Target, a thioesterase superfamily domain protein from Bacteroidaceae: MDEVVKFRHSMPVQIRFSDVDQFGHVNNSVYFSLYDLAKTTYVKEVFGSANWSEMAIVVANINANFFHPVFFSDSLAIETTVVHLGNKSFTLLQRAVTTDTHEVKCECRTVMVGFDLSTQEPMQIPDKYKEAICRYEGKDLATLSRE

Starting minibinder, 94 residues: GSFRADFDLKNGITLSIRVDLDDDGDFRFSLTLDGAMSSKLSVAAAKEIYDKFGIDPDEDLGNQQIDIKIINKNEIVIKVKFGDVEQQKTVKKQ

Structure prediction before any mutation:
């Protein structure tokens, strides 16, 4: 049984007709583009003007589940939260939901790893970023580090 | 460089996945469903496309999951589950 996940971050989006009709037969990465934009917005809002020269954040795993098709007429938002915060990583959960009925169309879990650019190895996420996530989500580290 | 994999699903539908991972760690991911009708379909596409090509993702494809694990900058593992079809490929950068 899935637990209720609270989302404090929501980014309204619109599925563009040109993503479908203009190209007809092209590969379409609409969900990935929307998740990526929402991730960037979340990171900017949560970490603020953090200096990213001290740590890169790289993707280690993406798991996407597609529950229902999205239609051109849907009014959609991408919700983003951190569901796990480890020593060297954090896991984003993102959902594409209809804004009128809050129907979950798909969800994506992304494991992000802190990465030291000089050593090219995973590194501990600095405490200030862990604290920023906890403050934004209204949860303590013990809760977010729980499996 | 990019990673590419094709998965043959039931009813003659092929899922093509492309993963682009740049040197800055930016991740781009796209997928196409291609079937006997010689058409491409994004999993997130509007209902009009599904109806046009006679694809019902709830019935023809079942529950859909894509898992991508990045082993290193030159190697990823892609696992797909579409209904009762489950396939996994280890993909090296082209």
């Amino acid at each position: 049984m899935d637990e209720v996940v609270k989302f404090r971050h929501s980014m309204p989006v619109q599925i563009r007709f040109s993503d479908v009709d203009q190209f007809g037969h092209v590969n379409n990465s609409v969900y990935f583009s929307l998740y990526d934009l929402a991730k960037t917005t979340y990171v900017k809002e949560v970490f603020g003007s953090a200096n990213w020269s001290e740590m890169a954040i790289v993707v280690a795993n993406i798991n996407a589940n597609f529950f229902h098709p999205v239609f051109f007429s849907d009014s959609l938002a991408i919700e983003t939260t951190v569901v796990h915060l480890g020593n060297k990583s954090f896991t984003l959960l993102q959902r594409a939901v209809t804004t009128d009925t809050h129907e979950v169309k798909c969800e994506c879990r992304t494991v992000m790893v802190g990465f030291d650019l000089s050593t090219q190895e995973p590194m501990q996420i600095p405490d200030k970023y862990k604290e920023a996530i906890c403050r934004y989500e209204g949860k303590d580290l013990a809760t977010l580090s729980r499996e | 460089g990019s990673f590419r994999a094709d998965f043959d699903l039931k009813n003659g539908i092929t899922l093509s996945i492309r993963v682009d991972l740049d040197d800055d760690g930016d991740f781009r991911f796209s997928l196409t469903l291609d079937g006997a009708m010689s058409s491409k379909l994004s999993v997130a596409a509007a209902k009009e496309i599904y109806d046009k090509f006679g694809i019902d993702p709830d019935e023809d494809l079942g529950n859909q999951q894509i898992d991508i694990k990045i082993i290193n900058k030159n190697e990823i593992v892609i696992k797909v589950k579409f209904g009762d079809v489950e396939q996994q490929k280890t993909v090296k950068k082209q």

The site comprised a target strand running through Val59 to Phe66, a helix bearing Tyr31 and Phe32, and neighbouring loops. The binder's fourth strand paired with the target strand through backbone hydrogen bonds, while its third strand and helix added side-chain packing. All structures here were modelled, so every effect on binding is a prediction.

## Design 1: L31S/F53Q

Binder Leu31 grazed target Asn28, and binder Phe53 had no stable contact. Replacing both raised predicted affinity, and the pair was kept. The binder shifted, with Ser31 brushing target Asn28 and Ser29 and Gln53 still out of contact. These light contacts did not explain the gain.

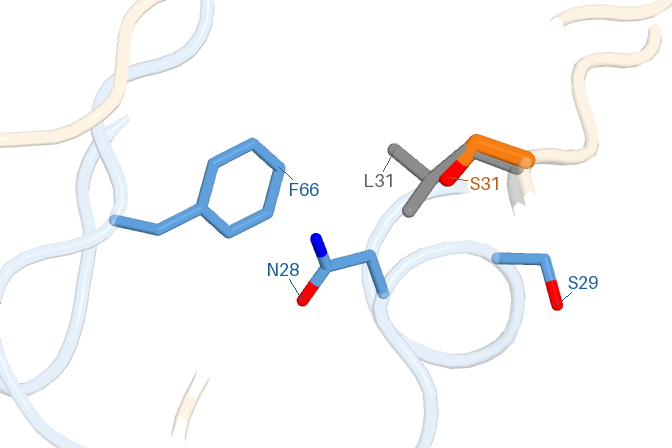
L31S near target Asn28, Ser29 and Phe66, with the old side chain gray, the new one orange and target residues blue. These views use one predicted model apiece and draw its polar contacts as dashes; the text goes by what most predictions agree on, which may be fewer bonds.

## Design 2: G62F

Gly62, in a binder loop, made no lasting contact. With phenylalanine there, the binder was more likely to bind, by the model, and this became the best design so far. The ring packed against target His25, His68 and Pro69, probably burying ring surfaces that glycine could not reach.

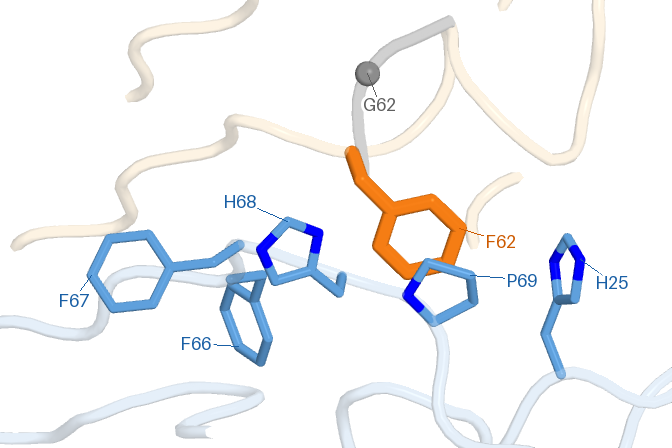
G62F near target His25, Phe66, His68 and Pro69, with the old binder laid onto the new pose.

## Design 3: S38A/P57S

In the binder's loops, Ser38 skimmed target Gln22 and Pro57 rested on target Phe23. The pair was predicted to weaken binding and was dropped. Ala38 still skimmed Gln22, but Ser57 lost contact, and binder Asp58 lost its hydrogen bond to target His25. A small polar side chain may have been a poor partner for Phe23.

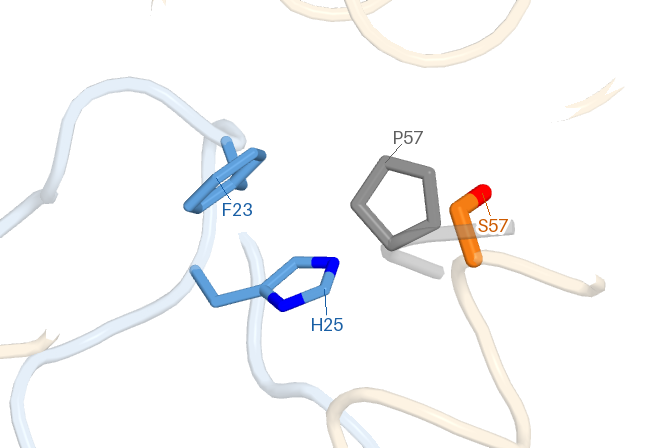
P57S near target Phe23 and His25.

## Design 4: F29Y/I70M

Binder Phe29 lay against target Phe32, while binder Ile70 packed and shared a backbone hydrogen bond with target Ala60. Predicted affinity was essentially unchanged, and neither replacement was kept. Tyr29 additionally reached target Asn28 and Ser29, and Met70 reached Val59. Losses elsewhere, including binder Asn63's backbone bond to target Phe66, may have offset these gains.

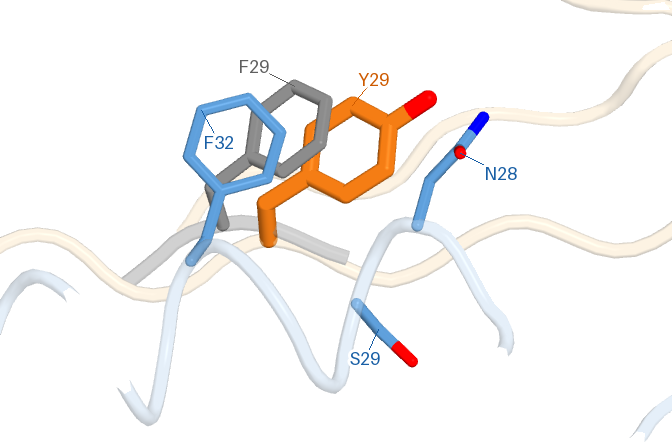
F29Y near target Asn28, Ser29 and Phe32.

## Design 5: F29H/F62Y

Binder Phe29 contacted target Phe32, and binder Phe62 contacted target His25, His68 and Pro69. The variant was less likely to bind, by the model, and was set aside. It took a different pose, in which His29 had no stable contact and Tyr62 retained only Pro69. Either more polar ring could have disturbed the packing.

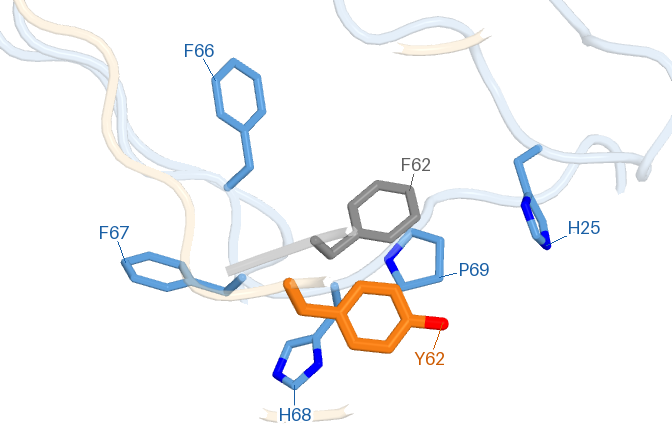
F62Y near target His25, Phe66, His68 and Pro69.

## Design 6: P57L/N63P

Binder Pro57 packed against target Phe23, and binder Asn63 formed a backbone hydrogen bond with target Phe66. Together the replacements were predicted to strengthen binding, and both were carried forward. Leu57 stayed on Phe23, now joined by binder Leu33, while binder Phe29 gained target Asn28 and Ser29. Pro63 only brushed Phe66, but may have stiffened the loop enough to repay the lost bond.

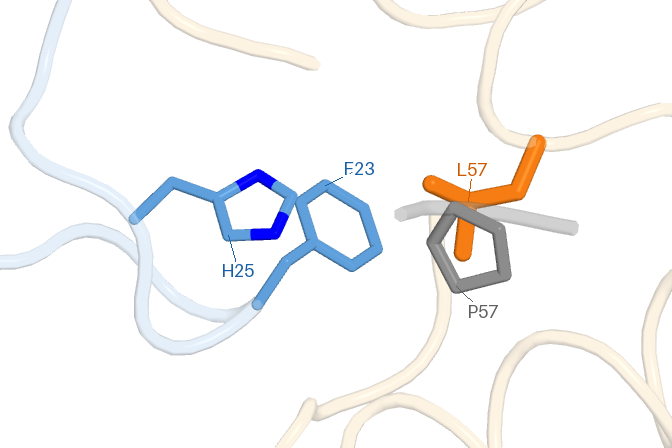
P57L near target Phe23 and His25.

## Design 7: V43P

Val43, in the binder's helix, only grazed target Phe23. Proline left predicted affinity about level with the best design so far and was not adopted. It lightly touched target Phe23, Gly24 and Phe71, suggesting that this position bore little of the interface.

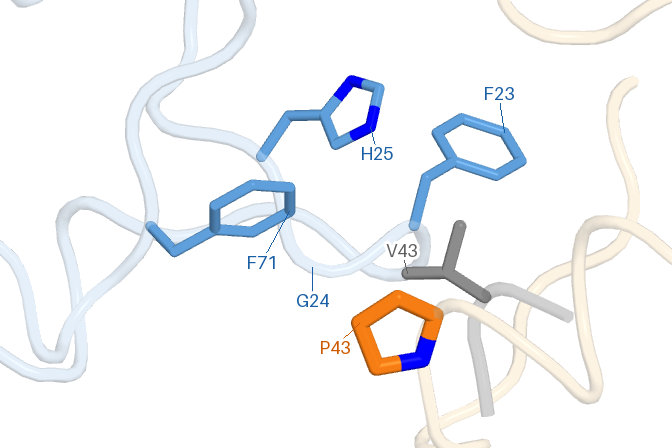
V43P near target Phe23, Gly24, His25 and Phe71.

## Design 8: P63F

Binder Pro63 made glancing contact with target Phe66. Predicted affinity was much lower with phenylalanine, so proline stayed. The new ring packed against Phe66, but the binder shifted and lost the Phe29 and Leu33 contacts gained in design 6. This loop position probably lacked room for a bulky ring.

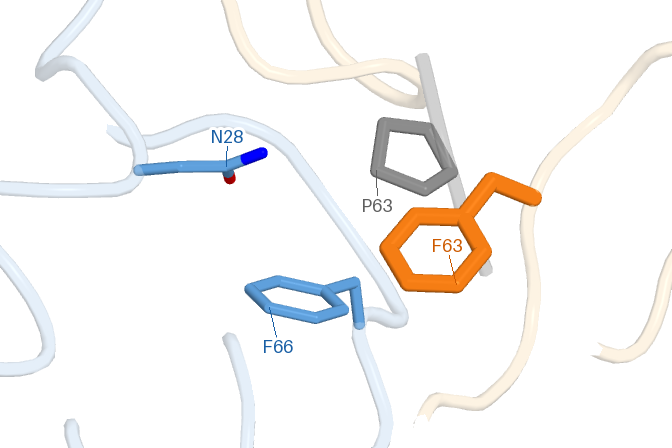
P63F near target Asn28 and Phe66.

## Design 9: F27Y/D67I

Binder Phe27 touched target Ile62, while binder Asp67 hydrogen-bonded to target Asn61 and Asn63. Predicted affinity was higher, making this the best design so far. Tyr27 spanned target Phe32, Val59 and Ile62, and Ile67 packed on Asn63 without the side-chain hydrogen bonds. Binder Gly25 gained a backbone bond to target Val59, and binder Asp26 formed a salt bridge with target Lys39, though it also neared the like-charged Asp36. Broader aromatic packing and isoleucine's preference for strands may both have helped.

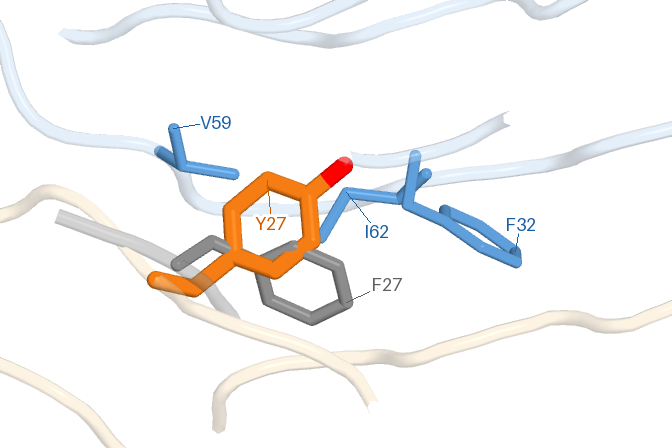
F27Y near target Phe32, Val59 and Ile62.

## Design 10: P63T/I66L

Binder Pro63 now lay against target Asn28 and Phe66. Binder Ile66 packed on target Phe32 and Phe66 and paired its backbone with Ala64. The variant was far less likely to bind, by the model, and was discarded. It could not be placed reliably on the target. A looser loop or the loss of isoleucine's branched shape might have been responsible.

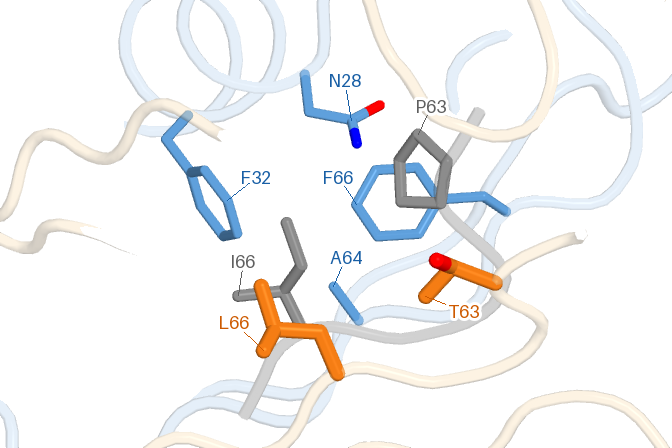
I66L/P63T near target Asn28, Phe32, Ala64 and Phe66.

## Design 11: F29W/D58E

Binder Phe29 covered target Asn28, Ser29 and Phe32, and binder Asp58 hydrogen-bonded to target His25. These replacements were predicted to weaken binding sharply and were not retained. Trp29 kept the same partners, whereas Glu58 merely brushed His25. The longer acid may have misplaced the hydrogen bond, although crowding by tryptophan was also possible.

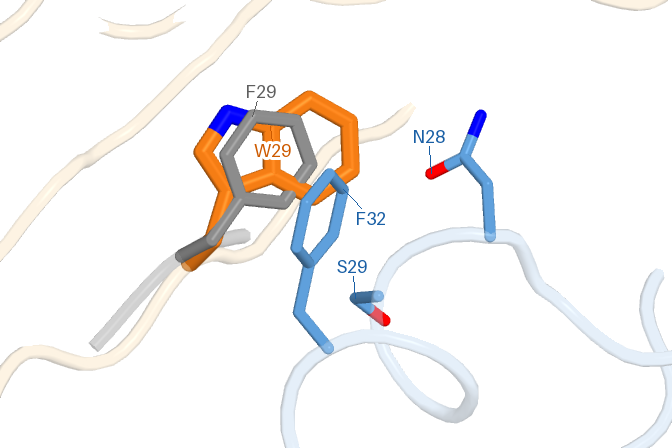
F29W near target Asn28, Ser29 and Phe32.

## Design 12: Y27D/F62W

Binder Tyr27 sat on target Phe32, Val59 and Ile62, and binder Phe62 on target His25, Phe66, His68 and Pro69. Predicted affinity fell steeply, and the best design so far stood. Asp27 made no stable contact, while Trp62 touched His25, Asn28 and Pro69 in a shifted pose. Binder Gly25's backbone bond and Asp26's salt bridge disappeared. Aspartate probably suited the nonpolar patch poorly, though tryptophan may have shared the blame.

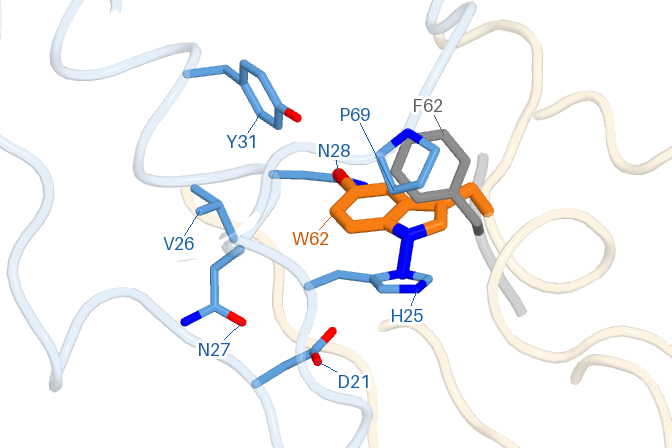
F62W near target His25, Asn28, Tyr31 and Pro69.

## Design 13: D58E/I66T

Binder Asp58 bonded to target His25, and binder Ile66 contacted target Phe32, Ala64 and Phe66. By the model, this variant was much less likely to bind, and it was dropped. Glu58 lay against target Pro69 instead of His25. Thr66 kept Phe32 and the backbone bond to Ala64 but lost Phe66, plausibly because it was too small and polar to bridge both rings.

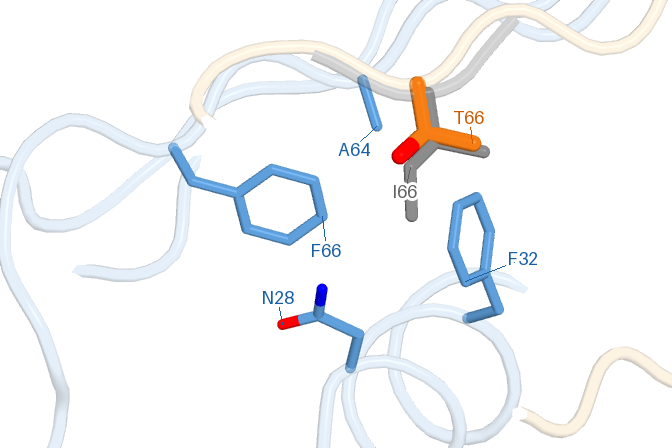
I66T near target Asn28, Phe32, Ala64 and Phe66.

## Design 14: R18E/A46I

Neither Arg18, in the binder's second strand, nor Ala46, in its helix, made a lasting contact. The pair was predicted to strengthen binding and was carried forward. Glu18 remained out of contact, but Ile46 packed against target Phe17, Val20 and Gly24. Binder Ile13 gained target Phe23 and binder Ser31 hydrogen-bonded to target Asn27, while the Leu57 contact with Phe23 and an Asp58 bond to His25 were lost. Added nonpolar burial was the likeliest explanation, though it was not tested separately from the charge reversal.

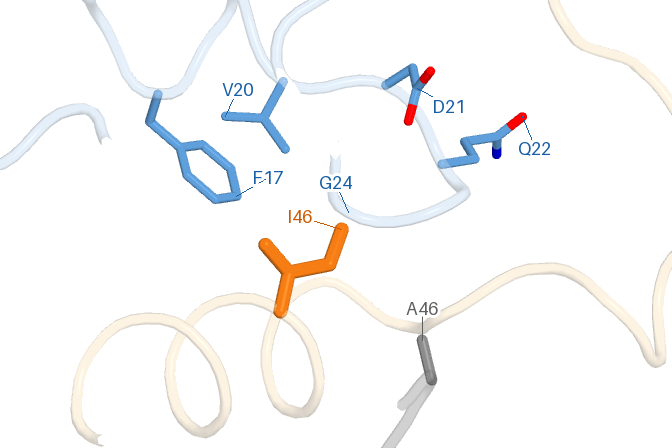
A46I near target Phe17, Val20 and Gly24, with the old binder laid onto the new pose.

## Design 15: G25D/Y27D

Binder Gly25 paired its backbone with target Val59, and binder Tyr27 packed on target Phe32, Val59 and Ile62. Predicted affinity was far lower, and both original residues stayed. No reliable arrangement of the complex emerged. Flanking binder Asp26 with two more acids probably cost nonpolar packing and added repulsion from target Asp36.

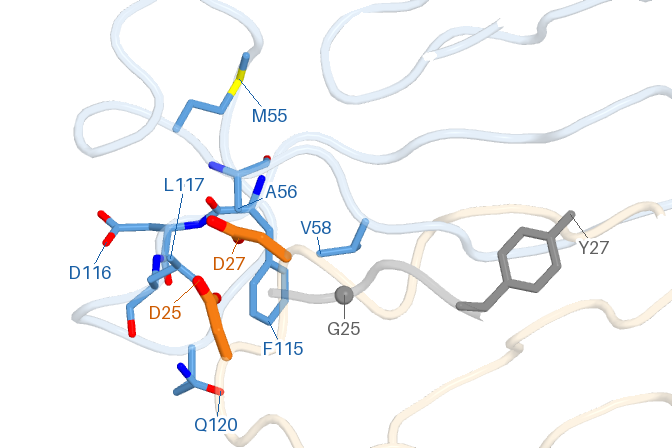
Y27D/G25D near target Met55, Ala56, Val58 and Phe115, with the variant laid onto the earlier design's pose.

## Design 16: G35E/I67R

Binder Gly35 grazed target Phe23, and binder Ile67 packed against target Asn63. The replacements were predicted to weaken binding greatly and were discarded. Glu35 pressed against Phe23 and Arg67 kept Asn63, but binder Lys40 lost target Gln22 and Phe23, and binder Leu41 lost its backbone bond to Gln22. Glutamate may have displaced this loop, although an effect of arginine could not be excluded.

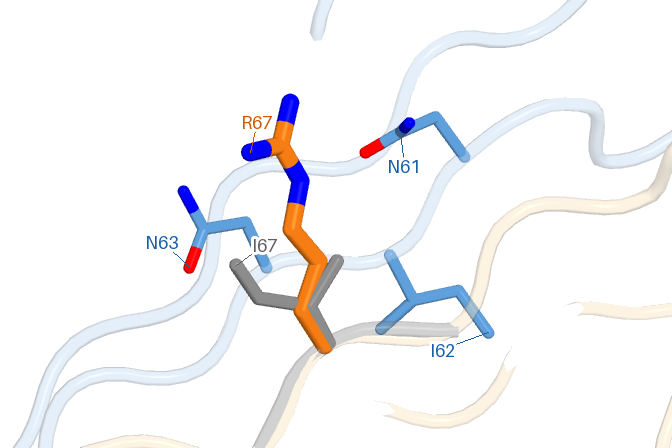
I67R near target Asn61, Ile62 and Asn63.

## Final design

Design 14 was the best overall, carrying R18E/F27Y/L31S/A46I/F53Q/P57L/G62F/N63P/D67I. Its interface was modelled with confidence, and its predicted affinity was far higher than that of the starting binder.

Final sequence: GSFRADFDLKNGITLSIEVDLDDDGDYRFSSTLDGAMSSKLSVAAIKEIYDKQGIDLDEDLFPQQIIIKIINKNEIVIKVKFGDVEQQKTVKKQ

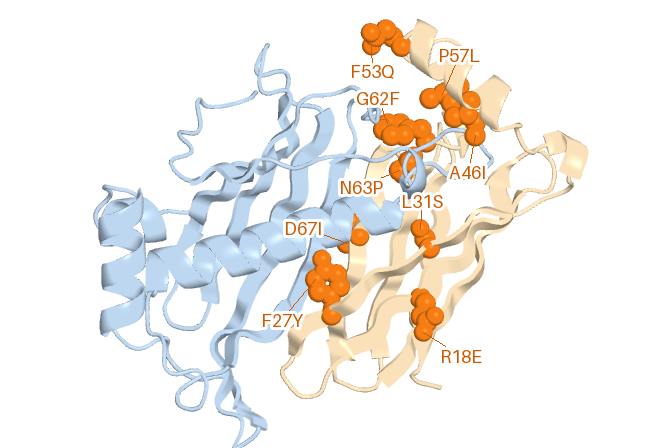
The final complex, with the target pale blue, the binder pale orange and side chains differing from the start as orange spheres.

The predictions favored a binder that paired its backbone with target Val59, Ala60, Ile62, Ala64 and Phe66 and covered the adjoining nonpolar surfaces. On the binder's strands, this meant tyrosine at 27 over target Phe32, Val59 and Ile62, phenylalanine or possibly tyrosine at 29, isoleucine at 66 bridging target Phe32 and Phe66, and isoleucine at 67. In the binder's loop, they favored phenylalanine at 62 against target His68 and Pro69, proline at 63, a nonpolar residue at 57 and aspartate at 58 beside target His25. Isoleucine at binder position 46 added packing on target Phe17 and Val20.

The clearest replacement to avoid was phenylalanine at binder position 63. The predictions also disfavored designs with acids at binder positions 25, 27 or 35, histidine or tryptophan at 29, serine at 57, glutamate at 58, tyrosine or tryptophan at 62, threonine at 63, leucine or threonine at 66, or arginine at 67. These were tested only in pairs, so their individual effects remained uncertain.